Minibinder variants against a predicted transcriptional regulator from Thermococci

The target was a predicted transcriptional regulator from Thermococci, possibly a single domain of it, with the sequence: MFGDSKKKSLEKFKKEIRTGIYAYLILSFLSRERSHGYAIKKALEEVSDGKFVPSESTLYGILKTLEKHELIKGEWMETGGRPRKCYTITLNGEEVLKELKKEINLVKELLENHS

The starting minibinder, which served as the first reference, had the sequence: SDNLPAIMRRRGMKKPQDYLDLIADLEERYKKATGKEKAELPEDIDNVKMMYYEKKKKADEEANQ

In silico complex, binder last:
């Protein structure tokens, strides 16, 4: 009848932690080269050996947020007869990525010093 | 030939449900596909899923206006 509240709390906090990391990784991938949603999904699968992969709705939501804030640009185009939404990082996205790298390093130092 | 843009134009693709229906049809086709089609359908399916999420998000926003 009632759900497991500890399990629900865990999933909530895991998602909150992961969402920021996904945004960072996506910006990092796009800073190296333009890419499209399927390729980004595959890249996340490969980097984490399948263990750190967002749901499709979560991935879409993150991409839309990045696009809304003008950190990436997305454009539907055809490549070899296949429609793809291709993304490129913007100058604002590069600046945000630079600041996120600093934030990630701070978190790493804090965890190493206090875990 | 049955490229994805031509299929979508024939179907009309107006509501989020139209995208879900196409996804289901493509997934069934994937089960039976071989060769080049089998290799290419996963990306097509994923692209339609992304279009679905865009269409669904817009519909949800309009419902909240």

All structures and effects reported here were computed rather than measured, each effect resting on a model's assessment of the predicted interface.

Against the reference, the Met51Phe/Glu54Met variant lost on predicted affinity. Both mutations lay in binder helix 3, where they added an aromatic ring and removed a negative charge. Neither this design nor the start could be placed reliably on the target, so contacts could not explain the loss.

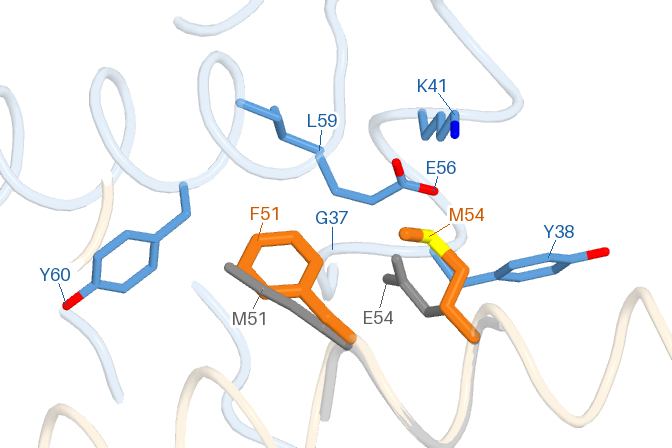
Met51Phe/Glu54Met near target Tyr38, Glu56 and Tyr60, with the old binder laid onto the new pose, old side chains in gray, new ones in orange and target residues in blue. Each close-up shows one of several predicted models, with close polar atoms joined by dashes; the discussion ignores those that don't recur across predictions.

Predicted binding after Lys57Asp improved greatly. The previously uncertain pose became defined, with Asp57 in helix 3 hydrogen bonding to target Tyr60, forming a salt bridge with target Lys64 and resting against both. The charge reversal plausibly replaced repulsion between two lysines with attraction. This design became the reference.

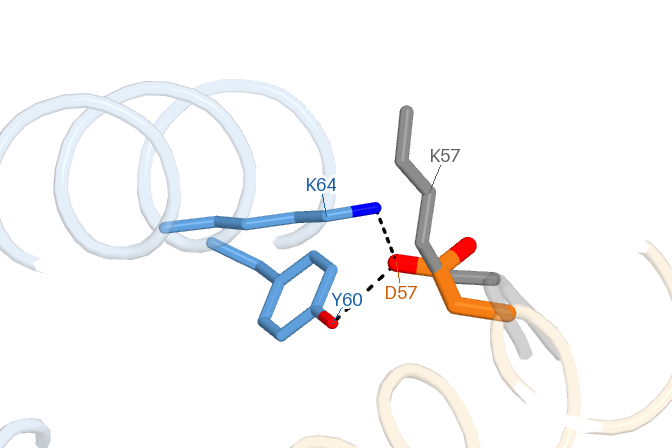
Lys57Asp with target Tyr60 and Lys64.

For Leu4Ile/Lys49Tyr, computed binding was down. In helix 1, Leu4 had rested on target Pro83, whereas Ile4 had no stable partner. In helix 3, Lys49 had formed a salt bridge with target Glu56, whereas Tyr49 lay against target Tyr60. The binder also adopted a different pose, and the loss could not be assigned to either mutation.

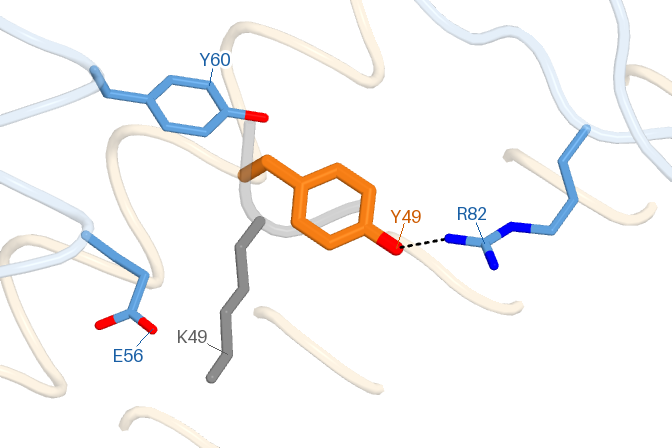
Lys49Tyr with target Glu56, Tyr60 and Arg82.

The Met50Leu/Met51Leu change in helix 3 seemed to hurt modelled binding. Position 50 kept target Tyr60 and Trp76 and added Lys85, while position 51 kept Trp76 but lost target Pro83. Binder Glu43 also parted from target Arg82. Branched leucine may have followed this surface less well than the longer, flexible methionine, although the two mutations were not separated.

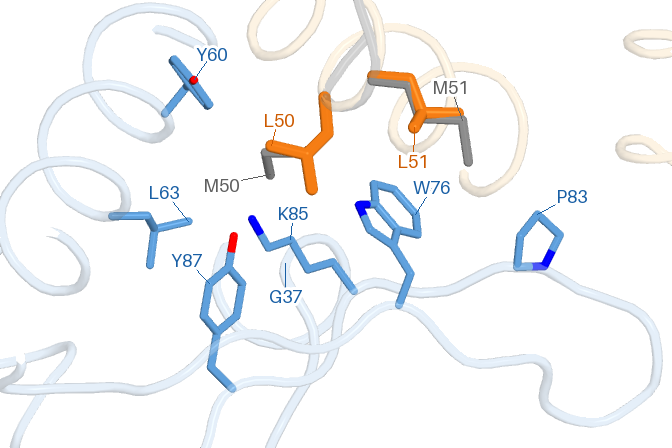
Met50Leu/Met51Leu with target Tyr60, Trp76, Pro83 and Lys85.

The Met50Trp design was predicted to underperform the reference. Tryptophan retained the methionine's contacts with target Tyr60 and Trp76, reached target Gly37, Leu59, Leu63 and Lys85, and hydrogen bonded to target Tyr87. These added contacts did not explain the decline, though the bulky indole may have been awkward to accommodate.

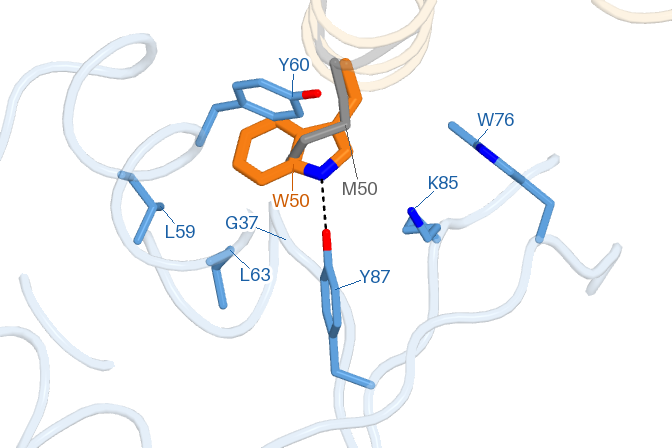
Met50Trp with target Leu59, Tyr60, Leu63, Trp76 and Tyr87.

The Glu40Asp variant tied with the reference on predicted affinity. Either acid at this helix 3 position lay against target Arg82 and formed a salt bridge with it, suggesting that the flexible arginine could adjust to a shorter partner. Glu40 was retained.

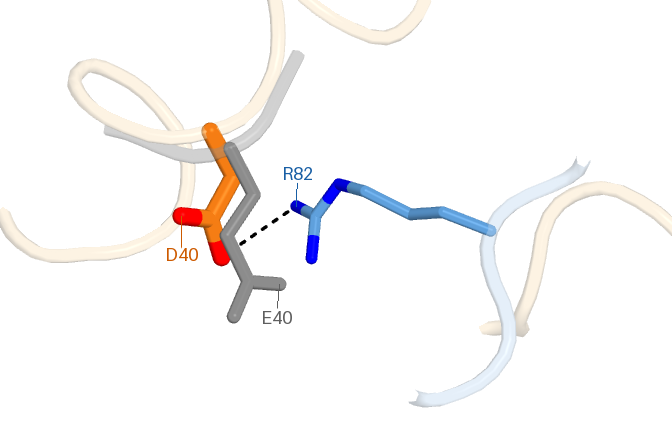
Glu40Asp with target Arg82.

Modelled binding after Glu43Ile/Asn47Trp deteriorated sharply. In helix 3 of the reference, Glu43 had contacted target Tyr38 and Arg82 and paired with the charge of Arg84, while Asn47 had hydrogen bonded to the backbone of target Pro83. With hydrophobic residues at both positions, the binder could no longer be positioned with confidence. Lost polar interactions, the bulk of tryptophan, or both may have been responsible.

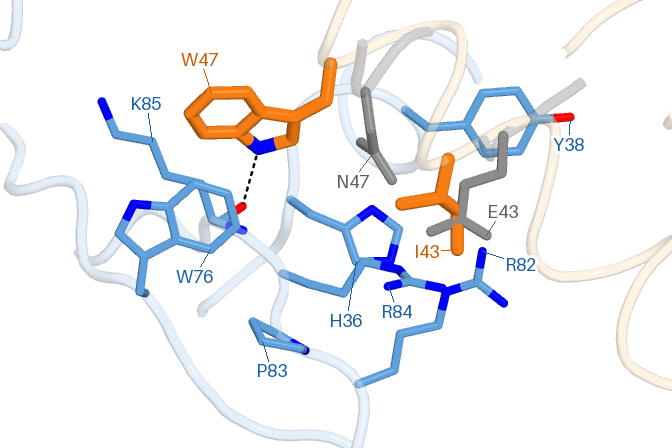
Glu43Ile/Asn47Trp with target Tyr38, Arg82, Pro83 and Arg84.

For Asp46Phe, predicted binding was up by a large margin. Asp46 in helix 3 had touched target Tyr38 and formed a salt bridge with target Lys41, but it also sat near the negative charge of target Glu56. Phenylalanine gave up the salt bridge and fitted against target Gly37, Tyr38, Lys41, Glu56 and Leu59. The ring probably relieved the repulsion while covering nonpolar surface, including the carbon stems of the charged side chains. Contact with Glu56 was also gained by binder Met50 and lost by binder Tyr53. This design, which retained Asp57, became the reference.

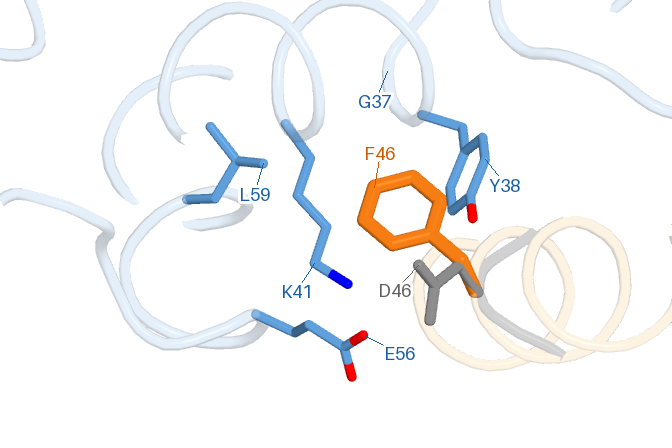
Asp46Phe with target Gly37, Tyr38, Lys41, Glu56 and Leu59.

The Asp2Ile/Pro5Met change seemed to help predicted binding. Asp2, in a binder loop, had made no lasting contact, and Ile2 only grazed target Gly80, Gly81 and Arg82. Met5 in helix 1 kept the proline's contacts with target Glu78, Gly81 and Pro83 and added a hydrogen bond between its backbone and that of Gly81. Binder Leu4 gained the same kind of bond to Gly81, and binder Glu40 gained a backbone hydrogen bond to Arg82. Proline lacks an amide hydrogen, so replacing it may have let this segment pair with the target loop, but neither mutation was tested alone. Both were carried into the new reference.

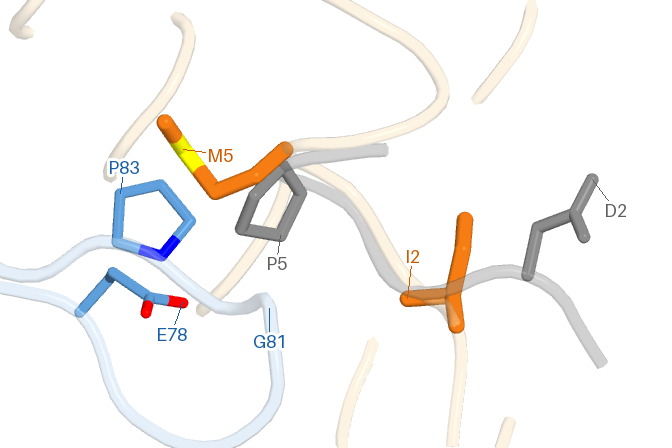
Asp2Ile/Pro5Met with target Glu78, Gly81 and Pro83.

Lys14Ser was computed to be equivalent to the reference. Neither residue at this binder loop position engaged the target consistently, which probably explained the tolerance. Lys14 was kept.

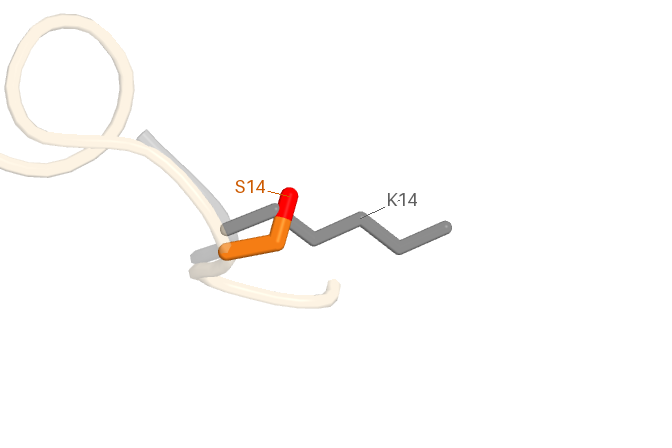
Lys14Ser, with no target residue near enough to be drawn.

The Asp44Val design was predicted to perform like the reference. In helix 3, a salt bridge to target Arg82 gave way to packing against the same arginine, and binder Glu40 lost its backbone hydrogen bond to that residue. The nonpolar contact may have offset the polar losses. The mutation was not adopted.

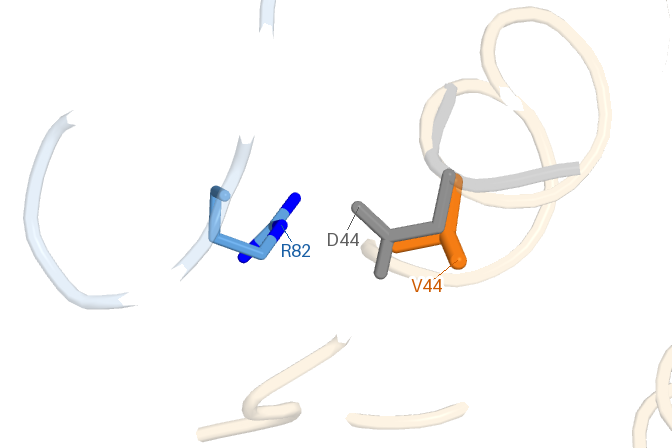
Asp44Val with target Arg82.

Against the reference, Asp60Glu tied on computed affinity. The mutation lengthened an acidic side chain late in helix 3, where neither version made persistent contact with the target. Asp60 remained.

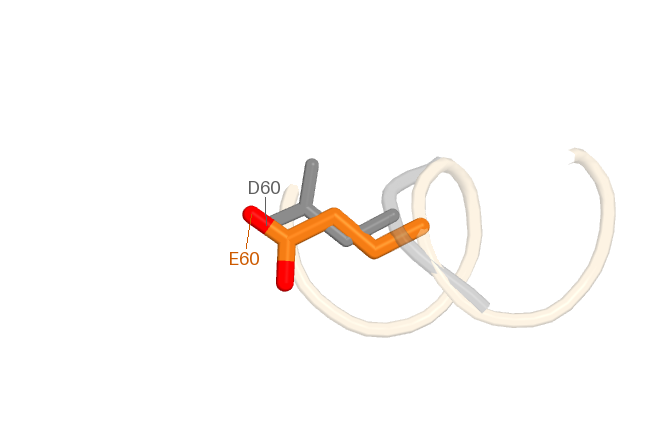
Asp60Glu, with no target residue within drawing range.

Predicted binding after Tyr53Asn remained comparable. Tyr53 in helix 3 had lain against target Ser57 and Tyr60. Asparagine lost Ser57 but stayed on Tyr60 and added a backbone hydrogen bond with it, so an aromatic ring appeared dispensable at this binder position. The reference was unchanged.

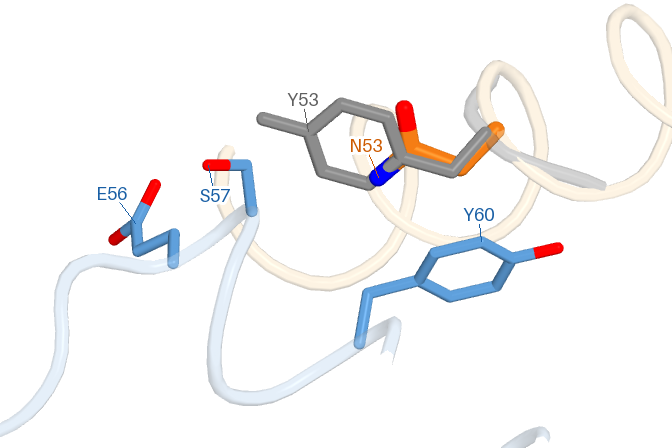
Tyr53Asn with target Glu56, Ser57 and Tyr60.

For Leu4Gly, modelled binding was down. Glycine preserved the backbone hydrogen bond with target Gly81 but had no side chain to cover target Pro83. Binder Met5 also lost its packing against Gly81, binder Glu40 its salt bridge with target Arg82, and binder Asn47 its contact with target Trp76. Leucine probably helped seat helix 1, and the flexibility of glycine may have loosened it further.

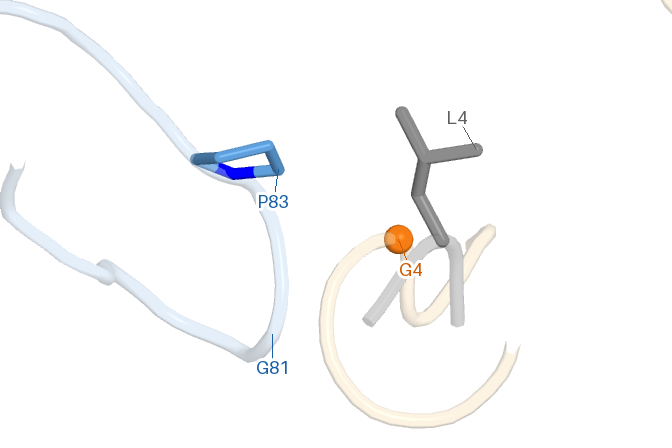
Leu4Gly with target Gly81 and Pro83.

The Phe46Gln change appeared to hurt predicted binding. Glutamine stayed against target Tyr38 and hydrogen bonded to the backbone of target Gly37, but gave up the ring's packing against Gly37, Lys41, Glu56 and Leu59. Binder Lys49 gained packing against Glu56. The loss with a neutral side chain suggested that phenylalanine contributed through surface coverage, beyond simply removing the original negative charge.

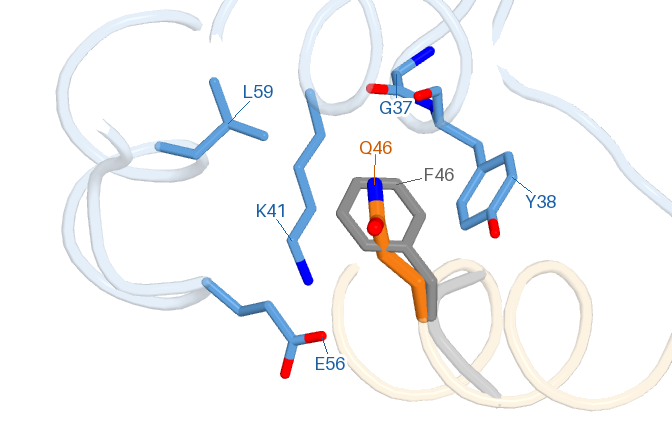
Phe46Gln with target Gly37, Tyr38, Lys41, Glu56 and Leu59.

Phe46Tyr was equivalent to the reference in the prediction. Tyrosine reproduced the packing of phenylalanine and added a hydrogen bond to the backbone of target Gly37. Read alongside the aspartate and glutamine designs, this pointed to the aromatic ring as the useful feature, with little net return from the hydrogen bond. Phe46 was retained.

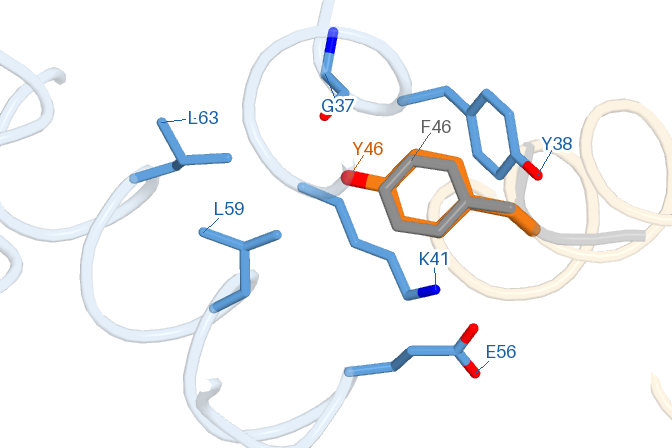
Phe46Tyr with target Gly37, Tyr38, Lys41, Glu56, Leu59 and Leu63.

The Met50Phe design was expected to perform like the reference. Phenylalanine kept target Tyr60 and Trp76 and exchanged Glu56 for Leu59 and Leu63, while binder Asn47 lost contact with Trp76. These changes may have cancelled out. The site thus seemed to accept a phenyl ring, although the larger tryptophan had fared worse in an earlier background. Met50 was kept.

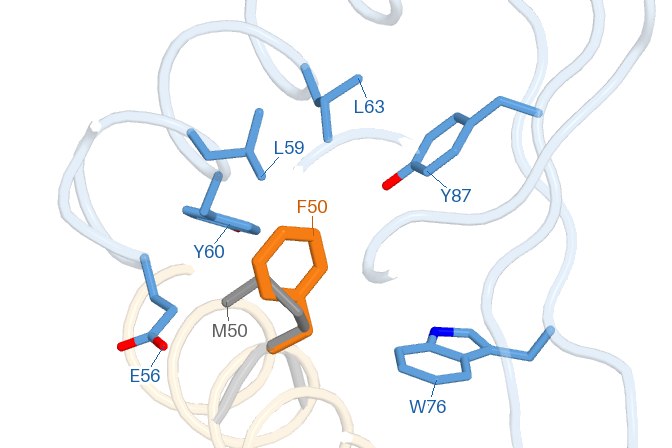
Met50Phe with target Glu56, Leu59, Tyr60, Leu63 and Trp76.

Against the reference, the Asn47Asp/Glu54Lys variant lost on predicted affinity. Asn47 had touched target Trp76 and hydrogen bonded to the backbone of target Pro83, whereas Asp47, whose side chain lacks a hydrogen bond donor, only brushed Pro83 and Arg84. Further along helix 3, Glu54 had contacted target Tyr60 and Trp76, with a hydrogen bond to Trp76 and a salt bridge to target Lys85. Lys54 kept only Tyr60 and placed a positive charge beside Lys85. Elsewhere, binder Glu40 lost its packing and backbone hydrogen bond with target Arg82, and binder Met50 left Trp76, while binder Glu43 gained a hydrogen bond to target His36 and binder Asp44 settled against Arg82. Either mutation could have caused the decline, and neither was kept.

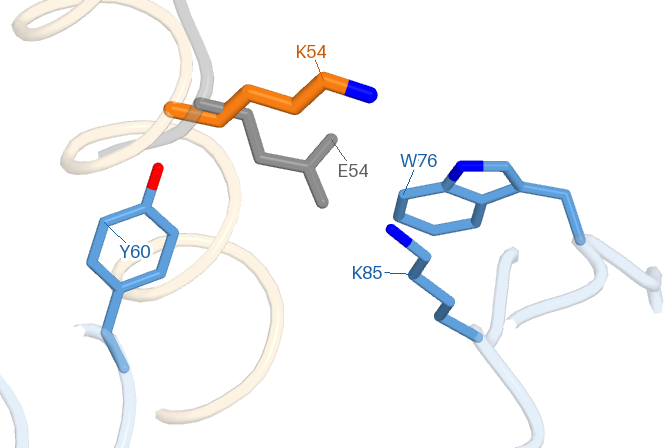
Glu54Lys with target Tyr60, Trp76 and Lys85.

The highest-ranked design of the series was Asp2Ile/Pro5Met/Asp46Phe/Lys57Asp, which had a confidently modelled interface and far better predicted binding than the start. Its sequence was: SINLMAIMRRRGMKKPQDYLDLIADLEERYKKATGKEKAELPEDIFNVKMMYYEKKDKADEEANQ

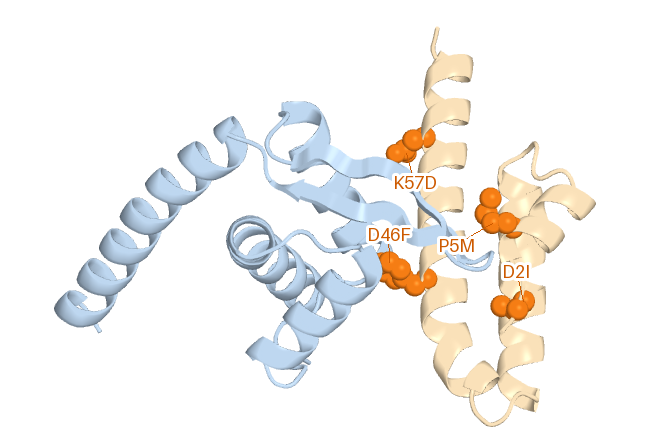
The whole final complex, with the target in pale blue, the binder in pale orange and the Asp2Ile/Pro5Met/Asp46Phe/Lys57Asp side chains as orange spheres.

Overall, the predictions favored a binder whose helix 3 combined a nonpolar center with acids facing the target's basic residues. The clearest preferences were for aspartate at binder position 57, beside target Tyr60 and Lys64, and phenylalanine or tyrosine at position 46, against the patch around target Tyr38 and Leu59. Methionines at 50 and 51 covered target Trp76, with phenylalanine also tolerated at 50. In helix 1, the predictions favored Leu4 against target Pro83, together with the Ile2/Met5 pair, which came with backbone pairing to target Gly81.

Evidence from double mutations also supported keeping binder Glu43, Lys49 and Glu54 opposite target Arg84, Glu56 and Lys85, respectively, and binder Asn47 at the Pro83 backbone. Binder positions 14, 40, 44, 53 and 60 tolerated the substitutions tested. The predictions disfavored like charges facing each other across the interface, aspartate or glutamine at 46, glycine at 4, tryptophan at 50, and the joint replacement of Glu43 and Asn47 with hydrophobic residues.